# Interface swaps on an antibody against a MoaD/ThiS family protein

The target is a bacterial MoaD/ThiS family protein.

Target sequence: MNDTVDQTVEVKVELFGRARIAADRREVTVVVPNRAGARDVAAALLESCPELEGLAVLEDGSGLLESYTLNLNGTTFIGESPVPIEPGDTLLLFSSQAGG

Starting antibody Fv, with heavy chain (HC) and light chain (LC) each numbered sequentially: VH: DVQLQESGPSLVKPSQTLSLTCSVTGDVSLVDSLSWIRKFPGNRLEYMGYVLDTGVPIYNPSLKSRISITRDTSKNQYYLDLNSVTTEDTATYYCANDDLDYWGQGTLVTVSA VL: DIVLTQSPATLSVTPGNSVSLSCRASQSVYENLHWYQQKSHESPRLLIKYVSTLESGIPSRFSGSGSGTDFTLSINSVETEDFGMYFCQQDEYLPPTFGGGTKLEIK

Predicted structure:
Amino acid sequence: MNDTVDQTVEVKVELFGRARIAADRREVTVVVPNRAGARDVAAALLESCPELEGLAVLEDGSGLLESYTLNLNGTTFIGESPVPIEPGDTLLLFSSQAGG
Amino acid sequence: DVQLQESGPSLVKPSQTLSLTCSVTGDVSLVDSLSWIRKFPGNRLEYMGYVLDTGVPIYNPSLKSRISITRDTSKNQYYLDLNSVTTEDTATYYCANDDLDYWGQGTLVTVSA
Amino acid sequence: DIVLTQSPATLSVTPGNSVSLSCRASQSVYENLHWYQQKSHESPRLLIKYVSTLESGIPSRFSGSGSGTDFTLSINSVETEDFGMYFCQQDEYLPPTFGGGTKLEIK
Repeated sequence: MNDTVDQTVEVKVELFGRARIAADRREVTVVVPNRAGARDVAAALLESCPELEGLAVLEDGSGLLESYTLNLNGTTFIGESPVPIEPGDTLLLFSSQAGG
Repeated sequence: DVQLQESGPSLVKPSQTLSLTCSVTGDVSLVDSLSWIRKFPGNRLEYMGYVLDTGVPIYNPSLKSRISITRDTSKNQYYLDLNSVTTEDTATYYCANDDLDYWGQGTLVTVSA
Repeated sequence: DIVLTQSPATLSVTPGNSVSLSCRASQSVYENLHWYQQKSHESPRLLIKYVSTLESGIPSRFSGSGSGTDFTLSINSVETEDFGMYFCQQDEYLPPTFGGGTKLEIK
């Protein structure tokens, strides 16, 4: 039942690496549910920034590529389980593999 | 059109906190996010971290337990605090914008007993 | 962390000759590779962004090429003002990392 929790929120997504190049900007604003998981953000990214298709976002929009990581406010990794998203929050989208 | 300038002490004792300020003047709109980079003796550069225009910091994991990067938007100033320094933290410290195309002049900080 | 290995460590050249500086990444950084120059007592200066795009104000004798793991900075007809350190830097992966540098010096 989504009637009491179907609100959406605008949130900034800070882009890194190739995502920044493809989008030609450091950040994009997307609209997500006020409780969102990685799949919700991926869909919103594809809608706001189709340049990310096949790069950071799966071609069908169903999620992020495995090599990408989504983080809330620099503190919380966002996976499949939704987390609360509030106005003023910042999401970080970056490549997760670092060699040493 | 934009100037960045680091300021702070040039000498810090081991175990103390190194505290630096980056002041941004001129066309401050050219600096949305602010990075700190340091150059060790021997020409090795290390990206320390940065703070986004939202105030969210992102740190190099190698420094995460010791570093704090903050800002005061009313003063157009950004701050670096590095705790528990050792002589290995002796370096020239730079502030720069997130694209790393505007840099401050750098300030040498020596950590010595 | 992504390791960027620059070679040679020191390159001696007579002004007027052309040189190439190498940067090799420990894994692909795609096009997210940038080049900086640093002269004595100066801050780093961005020369080339995204492999091959010259920054505004940089002389056309500088050029960049490569992709993935292998990158080259070329200076056609080196001038005396070009001597100093050159660093590559990647920002595909966090944290951003720099190469160890190549010192370009007069022969």

Every structure and every binding outcome described here is the output of a structure prediction model, not a laboratory measurement.

## HC Leu52Gly with LC Tyr93Trp

What happens to the starting design, the first reference, when Leu52 in CDR-H2 becomes Gly and Tyr93 in CDR-L3 becomes Trp?

Predicted affinity decreases sharply, and the reference stands. In the reference, HC Leu52 packs against the target's Glu14, and LC Tyr93 against its Ser95 and Gln97. The model places neither replacement with confidence. Gly has no side chain to pack with, which may contribute, but the two swaps came together and the loss can't be divided between them.

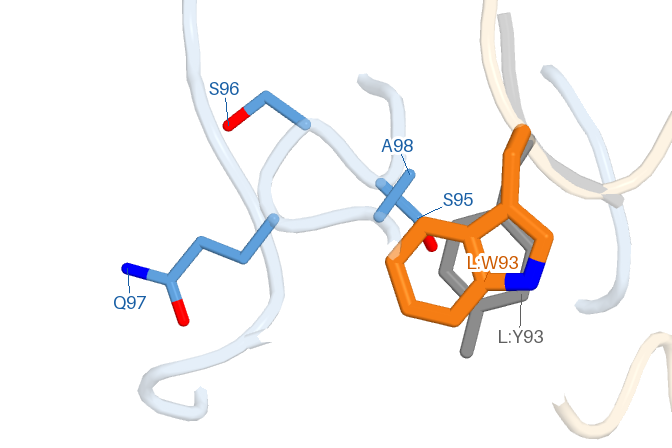
Close-up of LC Tyr93Trp near target residues Ser95, Ser96, Gln97 and Ala98, with the old side chain in gray, the new one in orange and the target in blue. These views use one predicted model apiece and draw its polar contacts as dashes; the text counts only contacts that most of the models share.

## HC Ser33His with LC Asn32Leu

Suppose Ser33 in CDR-H1 becomes His while Asn32 in CDR-L1 becomes Leu. How does the candidate compare?

The pair is predicted to be beneficial, and both swaps are carried into a new reference. HC Ser33 had no steady contact with the target, whereas His33 hydrogen-bonds to the target's Glu14. LC Asn32 packed on Gly17 and Ile21; Leu32 packs on Gly17 and Arg18. Elsewhere, LC Gln27 gains a hydrogen bond to Gln97, LC Tyr93 loses its contact with Gln97, and HC Asp98 no longer sits close to the like-charged Glu14. The new polar contact at HC 33 may help, but nothing here separates the two swaps.

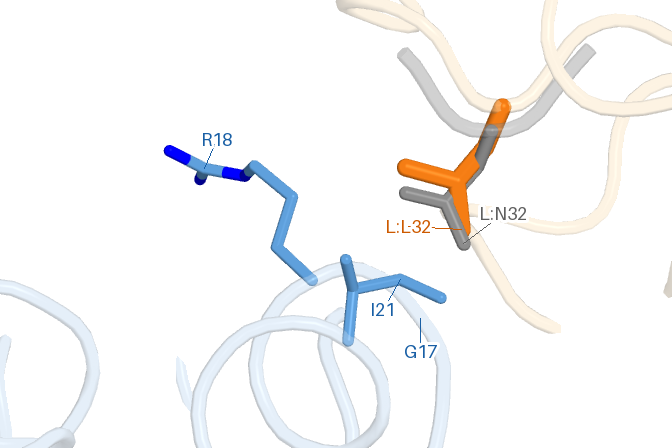
Close-up of LC Asn32Leu near target residues Gly17, Arg18 and Ile21.

## HC Tyr50Asn with LC Glu92Thr

Can the reference accept Asn for Tyr50 in CDR-H2 together with Thr for Glu92 in CDR-L3?

Predicted affinity decreases, so neither swap is kept. HC Tyr50 packs on the target's Phe16, while Asn50 finds no steady partner. LC Glu92 has a richer role: its side chain hydrogen-bonds to the backbone of Arg18, forms a salt bridge with that same residue, packs on it, and hydrogen-bonds to Ser95. Thr92 keeps only the packing on Arg18. Thr carries no charge, so the lost salt bridge is a likely factor, though this pair alone can't show how much each position matters.

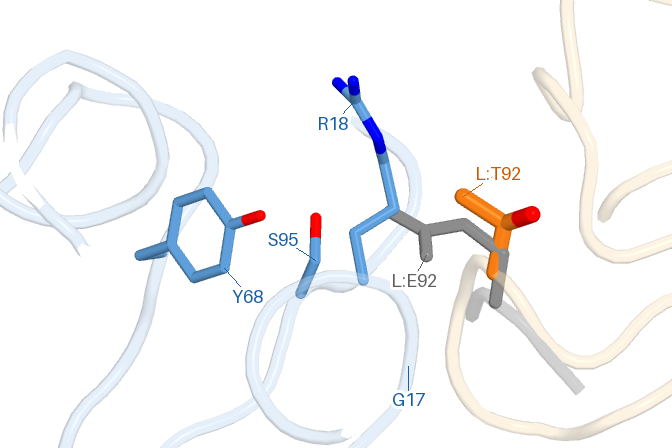
Close-up of LC Glu92Thr near target residues Gly17, Arg18, Tyr68 and Ser95.

## LC Leu94Val

What does trimming Leu94, in CDR-L3, to Val do?

This swap is predicted to be neutral, and the reference is unchanged. Leu94 packs on the target's Phe16 and Phe94, and its backbone hydrogen-bonds with the backbone of Ser95. Val94 gives up Phe16 but keeps both Phe94 and the backbone bond. Val is smaller yet still nonpolar, which probably explains why the change is tolerated.

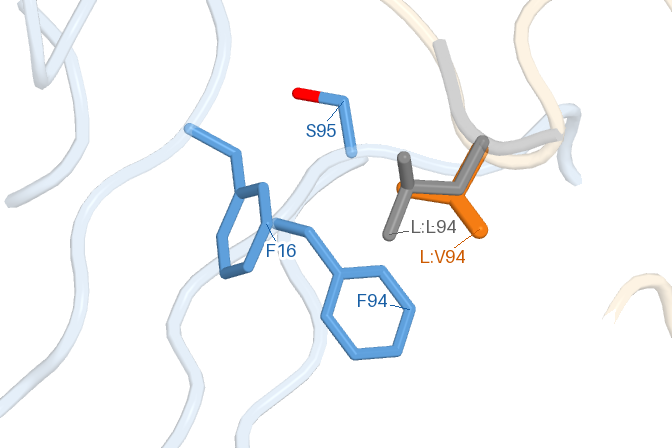
Close-up of LC Leu94Val near target residues Phe16, Phe94 and Ser95.

## LC Leu32His

Leu32 in CDR-L1 arrived with an earlier pair. Would His serve as well there?

It is predicted to be strongly deleterious, and Leu32 stays. The contacts alone would not suggest this: His32 still packs on the target's Gly17 and Arg18, adds Ile21, and hydrogen-bonds to the backbone of Arg18. HC Asp53 also gains a salt bridge with Lys12, and LC Tyr93 touches Gln97, though LC Gln27 loses its hydrogen bond to Gln97. One possible reading is that this site favors a nonpolar side chain over a polar one.

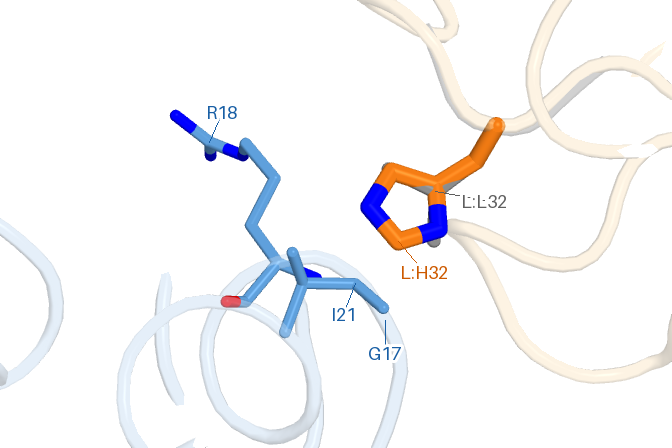
Close-up of LC Leu32His near target residues Gly17, Arg18 and Ile21.

## LC Glu92Arg

What if Glu92 in CDR-L3 is exchanged for Arg, reversing its charge?

Predicted affinity drops steeply, and the swap is dropped. Glu92 holds the target's Arg18 through a salt bridge, packing and a hydrogen bond to its backbone, and also hydrogen-bonds to Ser95. Arg92 has no confident placement. Setting a positive charge beside Arg18 plausibly replaces attraction with repulsion.

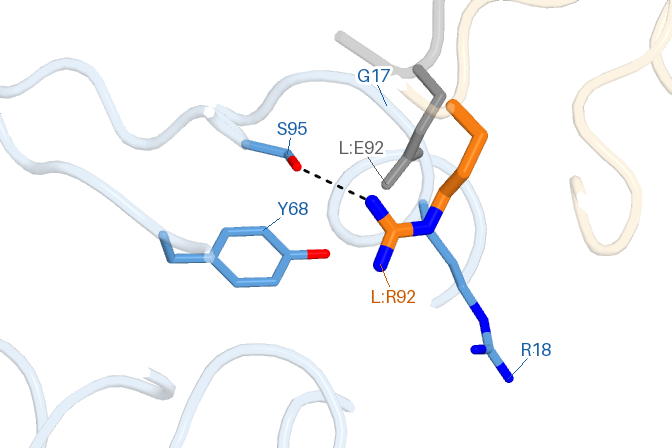
Close-up of LC Glu92Arg near target residues Gly17, Arg18, Tyr68 and Ser95.

## LC Glu92Thr

Thr has been tried at LC 92 only alongside a heavy-chain swap. What does it do alone?

Alone, it is predicted to be strongly deleterious, and the reference keeps Glu92. Thr92 still packs on the target's Arg18, but the salt bridge and the hydrogen bonds to Arg18 and Ser95 are gone. The loss of negative charge is the likeliest reason. Thr92 by itself is therefore enough to harm the prediction. Why the earlier pair with HC Tyr50Asn fell less far is not explained by the contacts.

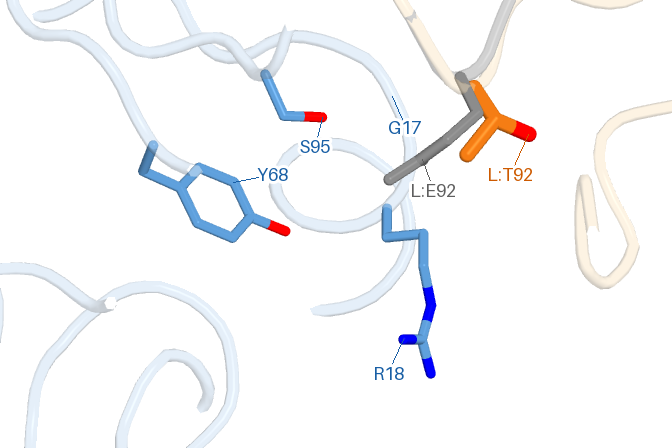
Close-up of the single swap LC Glu92Thr near target residues Gly17, Arg18, Tyr68 and Ser95.

## LC Leu32Asp

Could a negative charge at LC 32, in CDR-L1, make use of the nearby Arg18?

The model says no: predicted affinity falls by a large margin, and Leu32 remains. Asp32 packs on the target's Ile21 but loses Gly17 and Arg18, the two residues Leu32 touches. Around it, HC Asp98 loses its salt bridge with Arg20 and LC Gln27 its hydrogen bond to Gln97. New contacts appear too, from HC Asp53 to Lys12, LC Glu92 to Gly17 and LC Tyr93 to Gln97, without rescuing the candidate. As with His, a polar side chain seems poorly suited here.

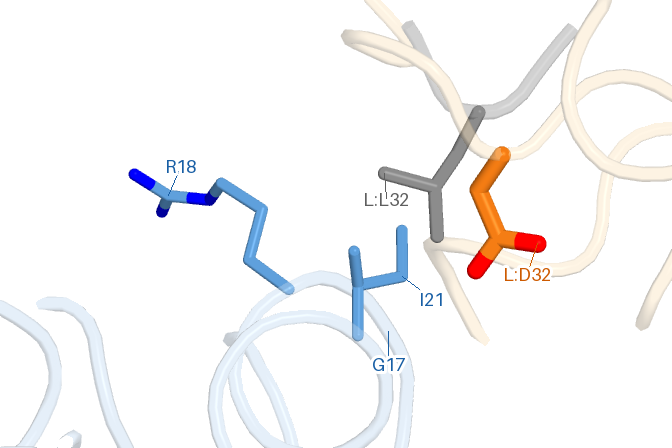
Close-up of LC Leu32Asp near target residues Gly17, Arg18 and Ile21.

## HC Asp32Gly with LC Glu92Thr

How does the reference respond when Asp32 in CDR-H1 becomes Gly and Glu92 in CDR-L3 becomes Thr?

The combination is predicted to be strongly deleterious, and neither swap is retained. HC Asp32 makes only marginal contact with the target's Arg26, whereas LC Glu92 is tied closely to Arg18 and also bonds to Ser95. Neither replacement is placed confidently. Since Thr92 alone already brings a large predicted loss, the pair says little about Gly32.

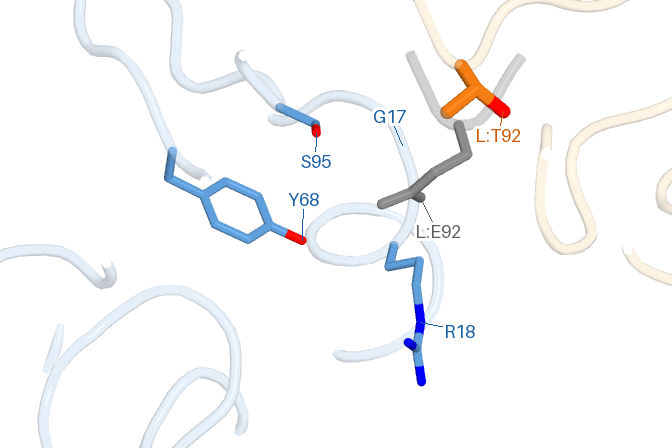
Close-up of LC Glu92Thr, from the pair with HC Asp32Gly, near target residues Gly17, Arg18, Tyr68 and Ser95.

## LC Tyr50Arg

Does Tyr50, in CDR-L2, need to be aromatic?

Apparently not: Arg is predicted to be neutral, and the reference stays as it is. Both Tyr50 and Arg50 pack on the target's Ile21. Arg's long side chain can offer nonpolar surface despite its charge, which may be why the exchange costs nothing visible.

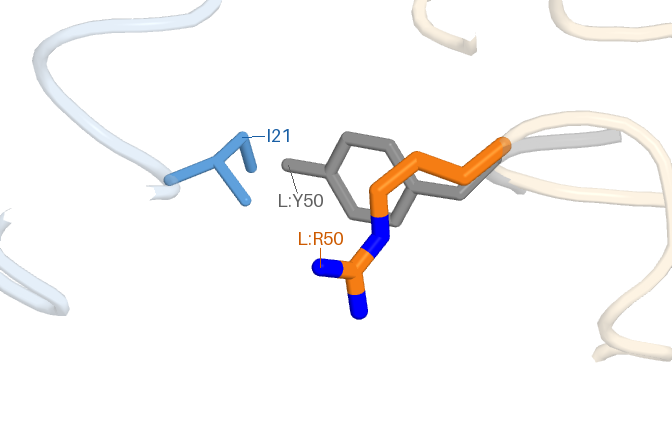
Close-up of LC Tyr50Arg near target residue Ile21.

## LC Tyr30Phe

Tyr30 lies in CDR-L1. What is its hydroxyl worth, if Phe removes it?

Little, by this prediction: the candidate performs about the same, and Tyr30 is kept. Tyr30 packs on the target's Arg18 and hydrogen-bonds to it; Phe30 retains only the packing. HC Asp98 also loses its salt bridge with Arg20, while LC Tyr93 gains a contact with Gln97. The preserved aromatic ring probably supplies most of what this position offers.

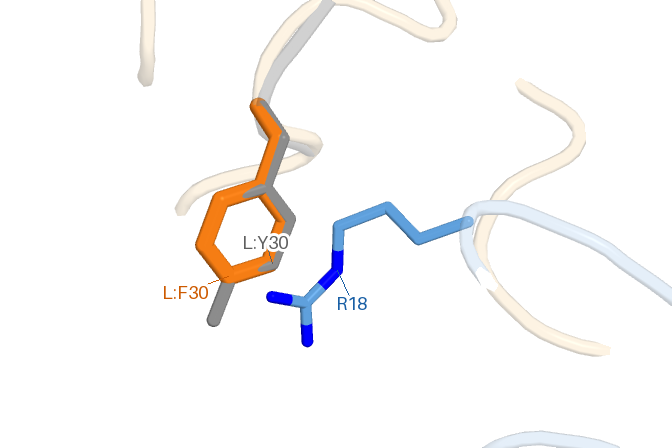
Close-up of LC Tyr30Phe near target residue Arg18.

## HC Asp99Glu with LC Leu94Val

What follows from lengthening the acid at HC 99, in CDR-H3, while LC Leu94 in CDR-L3 becomes Val?

Predicted affinity shows no clear change, so the reference holds. Glu99 preserves the salt bridge that Asp99 makes with the target's Arg26, as expected when the negative charge is kept. Val94 again loses Phe16 while holding Phe94 and the backbone bond with Ser95, matching its neutral result alone.

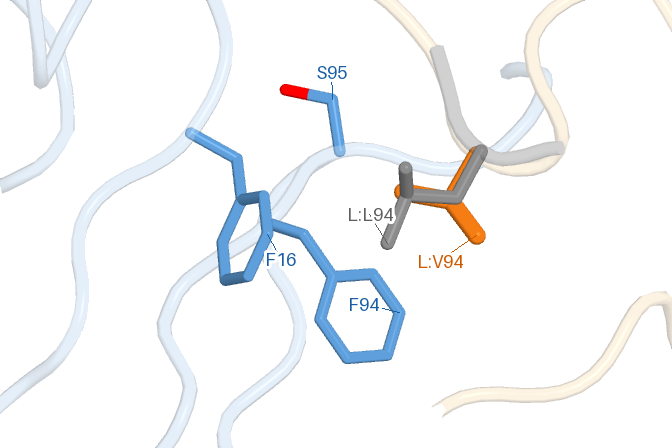
Close-up of LC Leu94Val, from the pair with HC Asp99Glu, near target residues Phe16, Phe94 and Ser95.

## HC Leu52Lys with HC Thr54Ser

Two CDR-H2 residues change here: Leu52 to Lys and Thr54 to Ser. Does a positive charge near the target's acids pay off?

Predicted affinity decreases, and both swaps are set aside. Lys52 does form salt bridges with the target's Glu14 and Glu27, where Leu52 merely packed on Glu14. HC Tyr50 gains a hydrogen bond to Glu14 as well, but HC Ile58 loses its packing on Phe16. Position 54 grazes Thr90 before and after. Losing nonpolar contact may outweigh the added charge pairs, though the pairing leaves this uncertain.

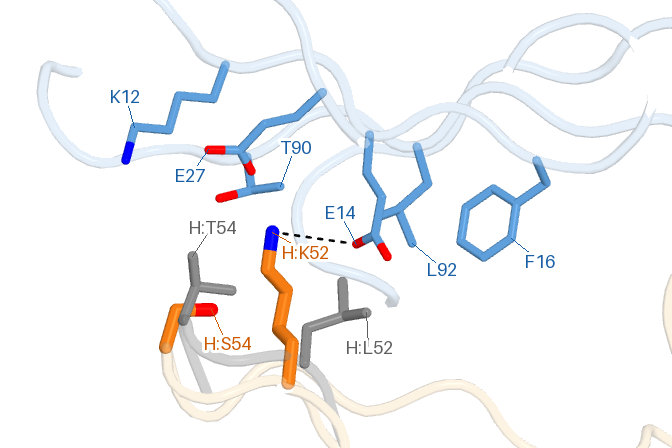
Close-up of HC Leu52Lys and HC Thr54Ser near target residues Lys12, Glu14, Phe16, Glu27, Thr90 and Leu92.

## HC Ile58Tyr

What does an aromatic side chain do at HC 58, in CDR-H2, in place of Ile?

It is predicted to be beneficial, and Tyr58 joins the reference. Ile58 packed on the target's Phe16 and Leu92; Tyr58 packs on Phe94 instead. The gain comes despite two lost hydrogen bonds, LC Gln27 to Gln97 and LC Glu92 to Ser95. A larger, aromatic side chain against Phe94 is a reasonable explanation.

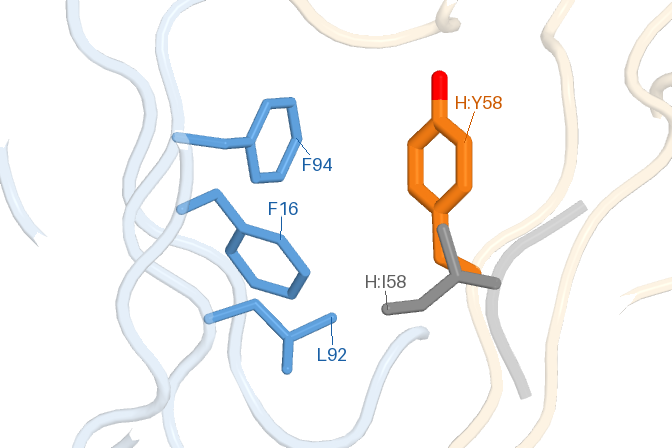
Close-up of HC Ile58Tyr near target residues Phe16, Leu92 and Phe94.

## LC Glu92Tyr

With Tyr58 in place, can LC Glu92, in CDR-L3, give way to Tyr?

Predicted affinity again decreases greatly, and Glu92 stays. In this reference it still packs on the target's Arg18, forms a salt bridge with it and hydrogen-bonds to its backbone. Tyr92 is not placed confidently. Tyr brings size and aromaticity but no negative charge to answer Arg18, the same shortcoming as Thr and Arg.

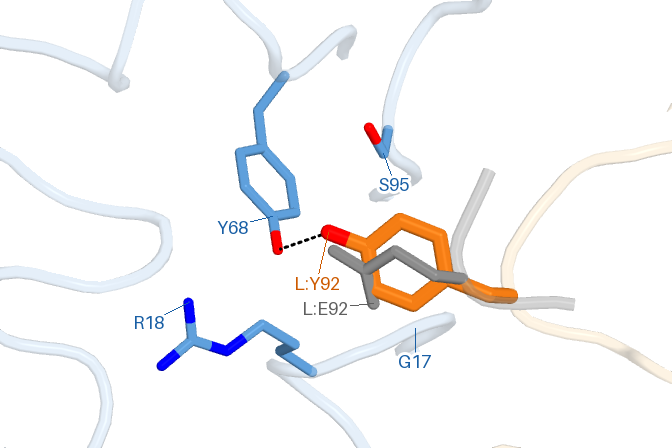
Close-up of LC Glu92Tyr near target residues Gly17, Arg18, Tyr68 and Ser95.

## HC Tyr50Phe

At HC 50, in CDR-H2, what changes if Tyr loses its hydroxyl and becomes Phe?

The swap is predicted to be beneficial, and Phe50 enters the reference. The listed contact is the same before and after: packing on the target's Phe16. The contacts therefore don't account for the gain, but a fully nonpolar ring may suit a nonpolar neighbor better.

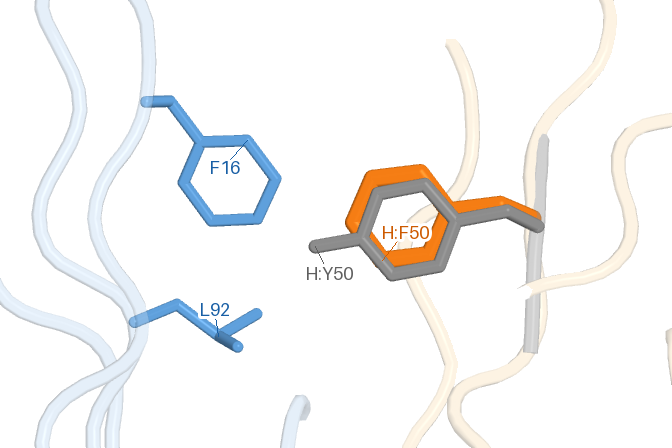
Close-up of HC Tyr50Phe near target residues Phe16 and Leu92.

## LC Leu32Lys

How does Lys fare at LC 32, in CDR-L1, against the updated reference?

It is predicted to be strongly deleterious, and Leu32 is kept. Both side chains pack on the target's Gly17 and Ile21, so the contact list doesn't explain the drop. Lys does, however, share polarity with His and Asp, which also fared badly here in the model.

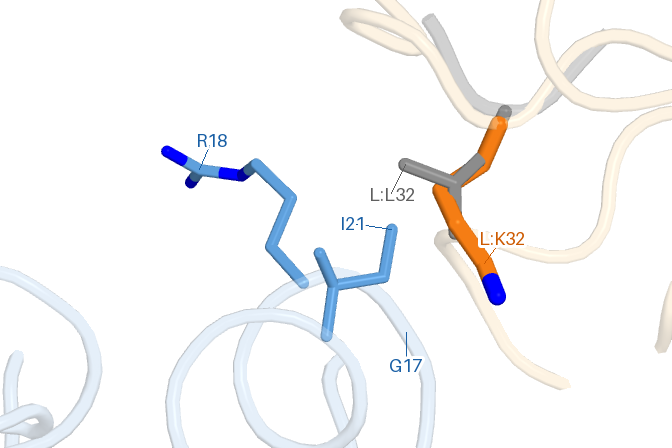
Close-up of LC Leu32Lys near target residues Gly17, Arg18 and Ile21.

## What this target wants from a binder

The best design overall carries HC Ser33His, Tyr50Phe and Ile58Tyr with LC Asn32Leu, and its predicted affinity is far higher than that of the start.

Final sequence: VH: DVQLQESGPSLVKPSQTLSLTCSVTGDVSLVDHLSWIRKFPGNRLEYMGFVLDTGVPYYNPSLKSRISITRDTSKNQYYLDLNSVTTEDTATYYCANDDLDYWGQGTLVTVSA VL: DIVLTQSPATLSVTPGNSVSLSCRASQSVYELLHWYQQKSHESPRLLIKYVSTLESGIPSRFSGSGSGTDFTLSINSVETEDFGMYFCQQDEYLPPTFGGGTKLEIK

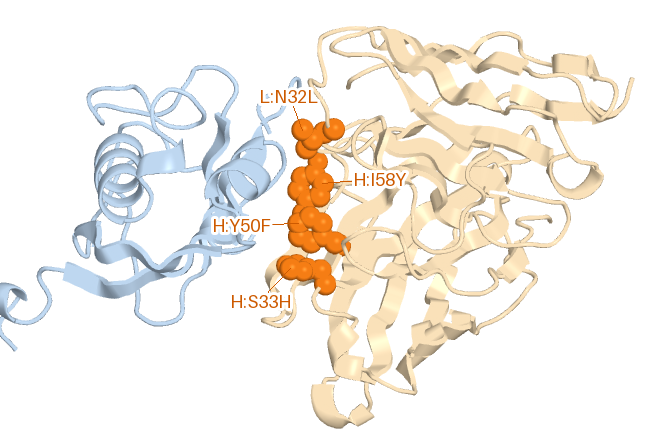
The whole final complex, with the target in pale blue, the binder in pale orange and the side chains that differ from the start as orange spheres.

The predictions favor keeping the acid at LC 92 above all. Glu92 answers the target's Arg18, and Thr, Arg and Tyr each bring a large predicted loss alone. Nearby, LC 32 favors nonpolar Leu beside Gly17 and Ile21; His, Asp and Lys all fare far worse, even when they keep contacts. The original Asn was replaced only together with HC Ser33His, so the size of Leu's own benefit, and of His33's bond to Glu14, remains open.

On the heavy chain, the predictions favor aromatic side chains facing the target's nonpolar patch: Phe50 on Phe16 and Tyr58 on Phe94. Asn at HC 50 was tried only with a harmful partner, so its cost is unknown. HC Leu52 looks worth keeping against Glu14, but both of its replacements, Gly and Lys, came in pairs. In CDR-H3, Asp98 pairs with Arg20 and Arg26, and Asp99 with Arg26. Glu seems acceptable at 99; position 98 was never varied.

Some positions leave more freedom. LC 94 accepts Leu or Val against Phe94, LC 50 accepts Tyr or Arg against Ile21, and LC 30 accepts Tyr or Phe against Arg18. LC Tyr93 packs on Ser95 and Ser96, but Trp there was tested only in a losing pair.

What to avoid, then, is removing the negative charge at LC 92 or replacing Leu at LC 32 with a polar or charged side chain. A longer contact list is also no guarantee: several candidates gain hydrogen bonds or salt bridges and are still predicted to bind less well.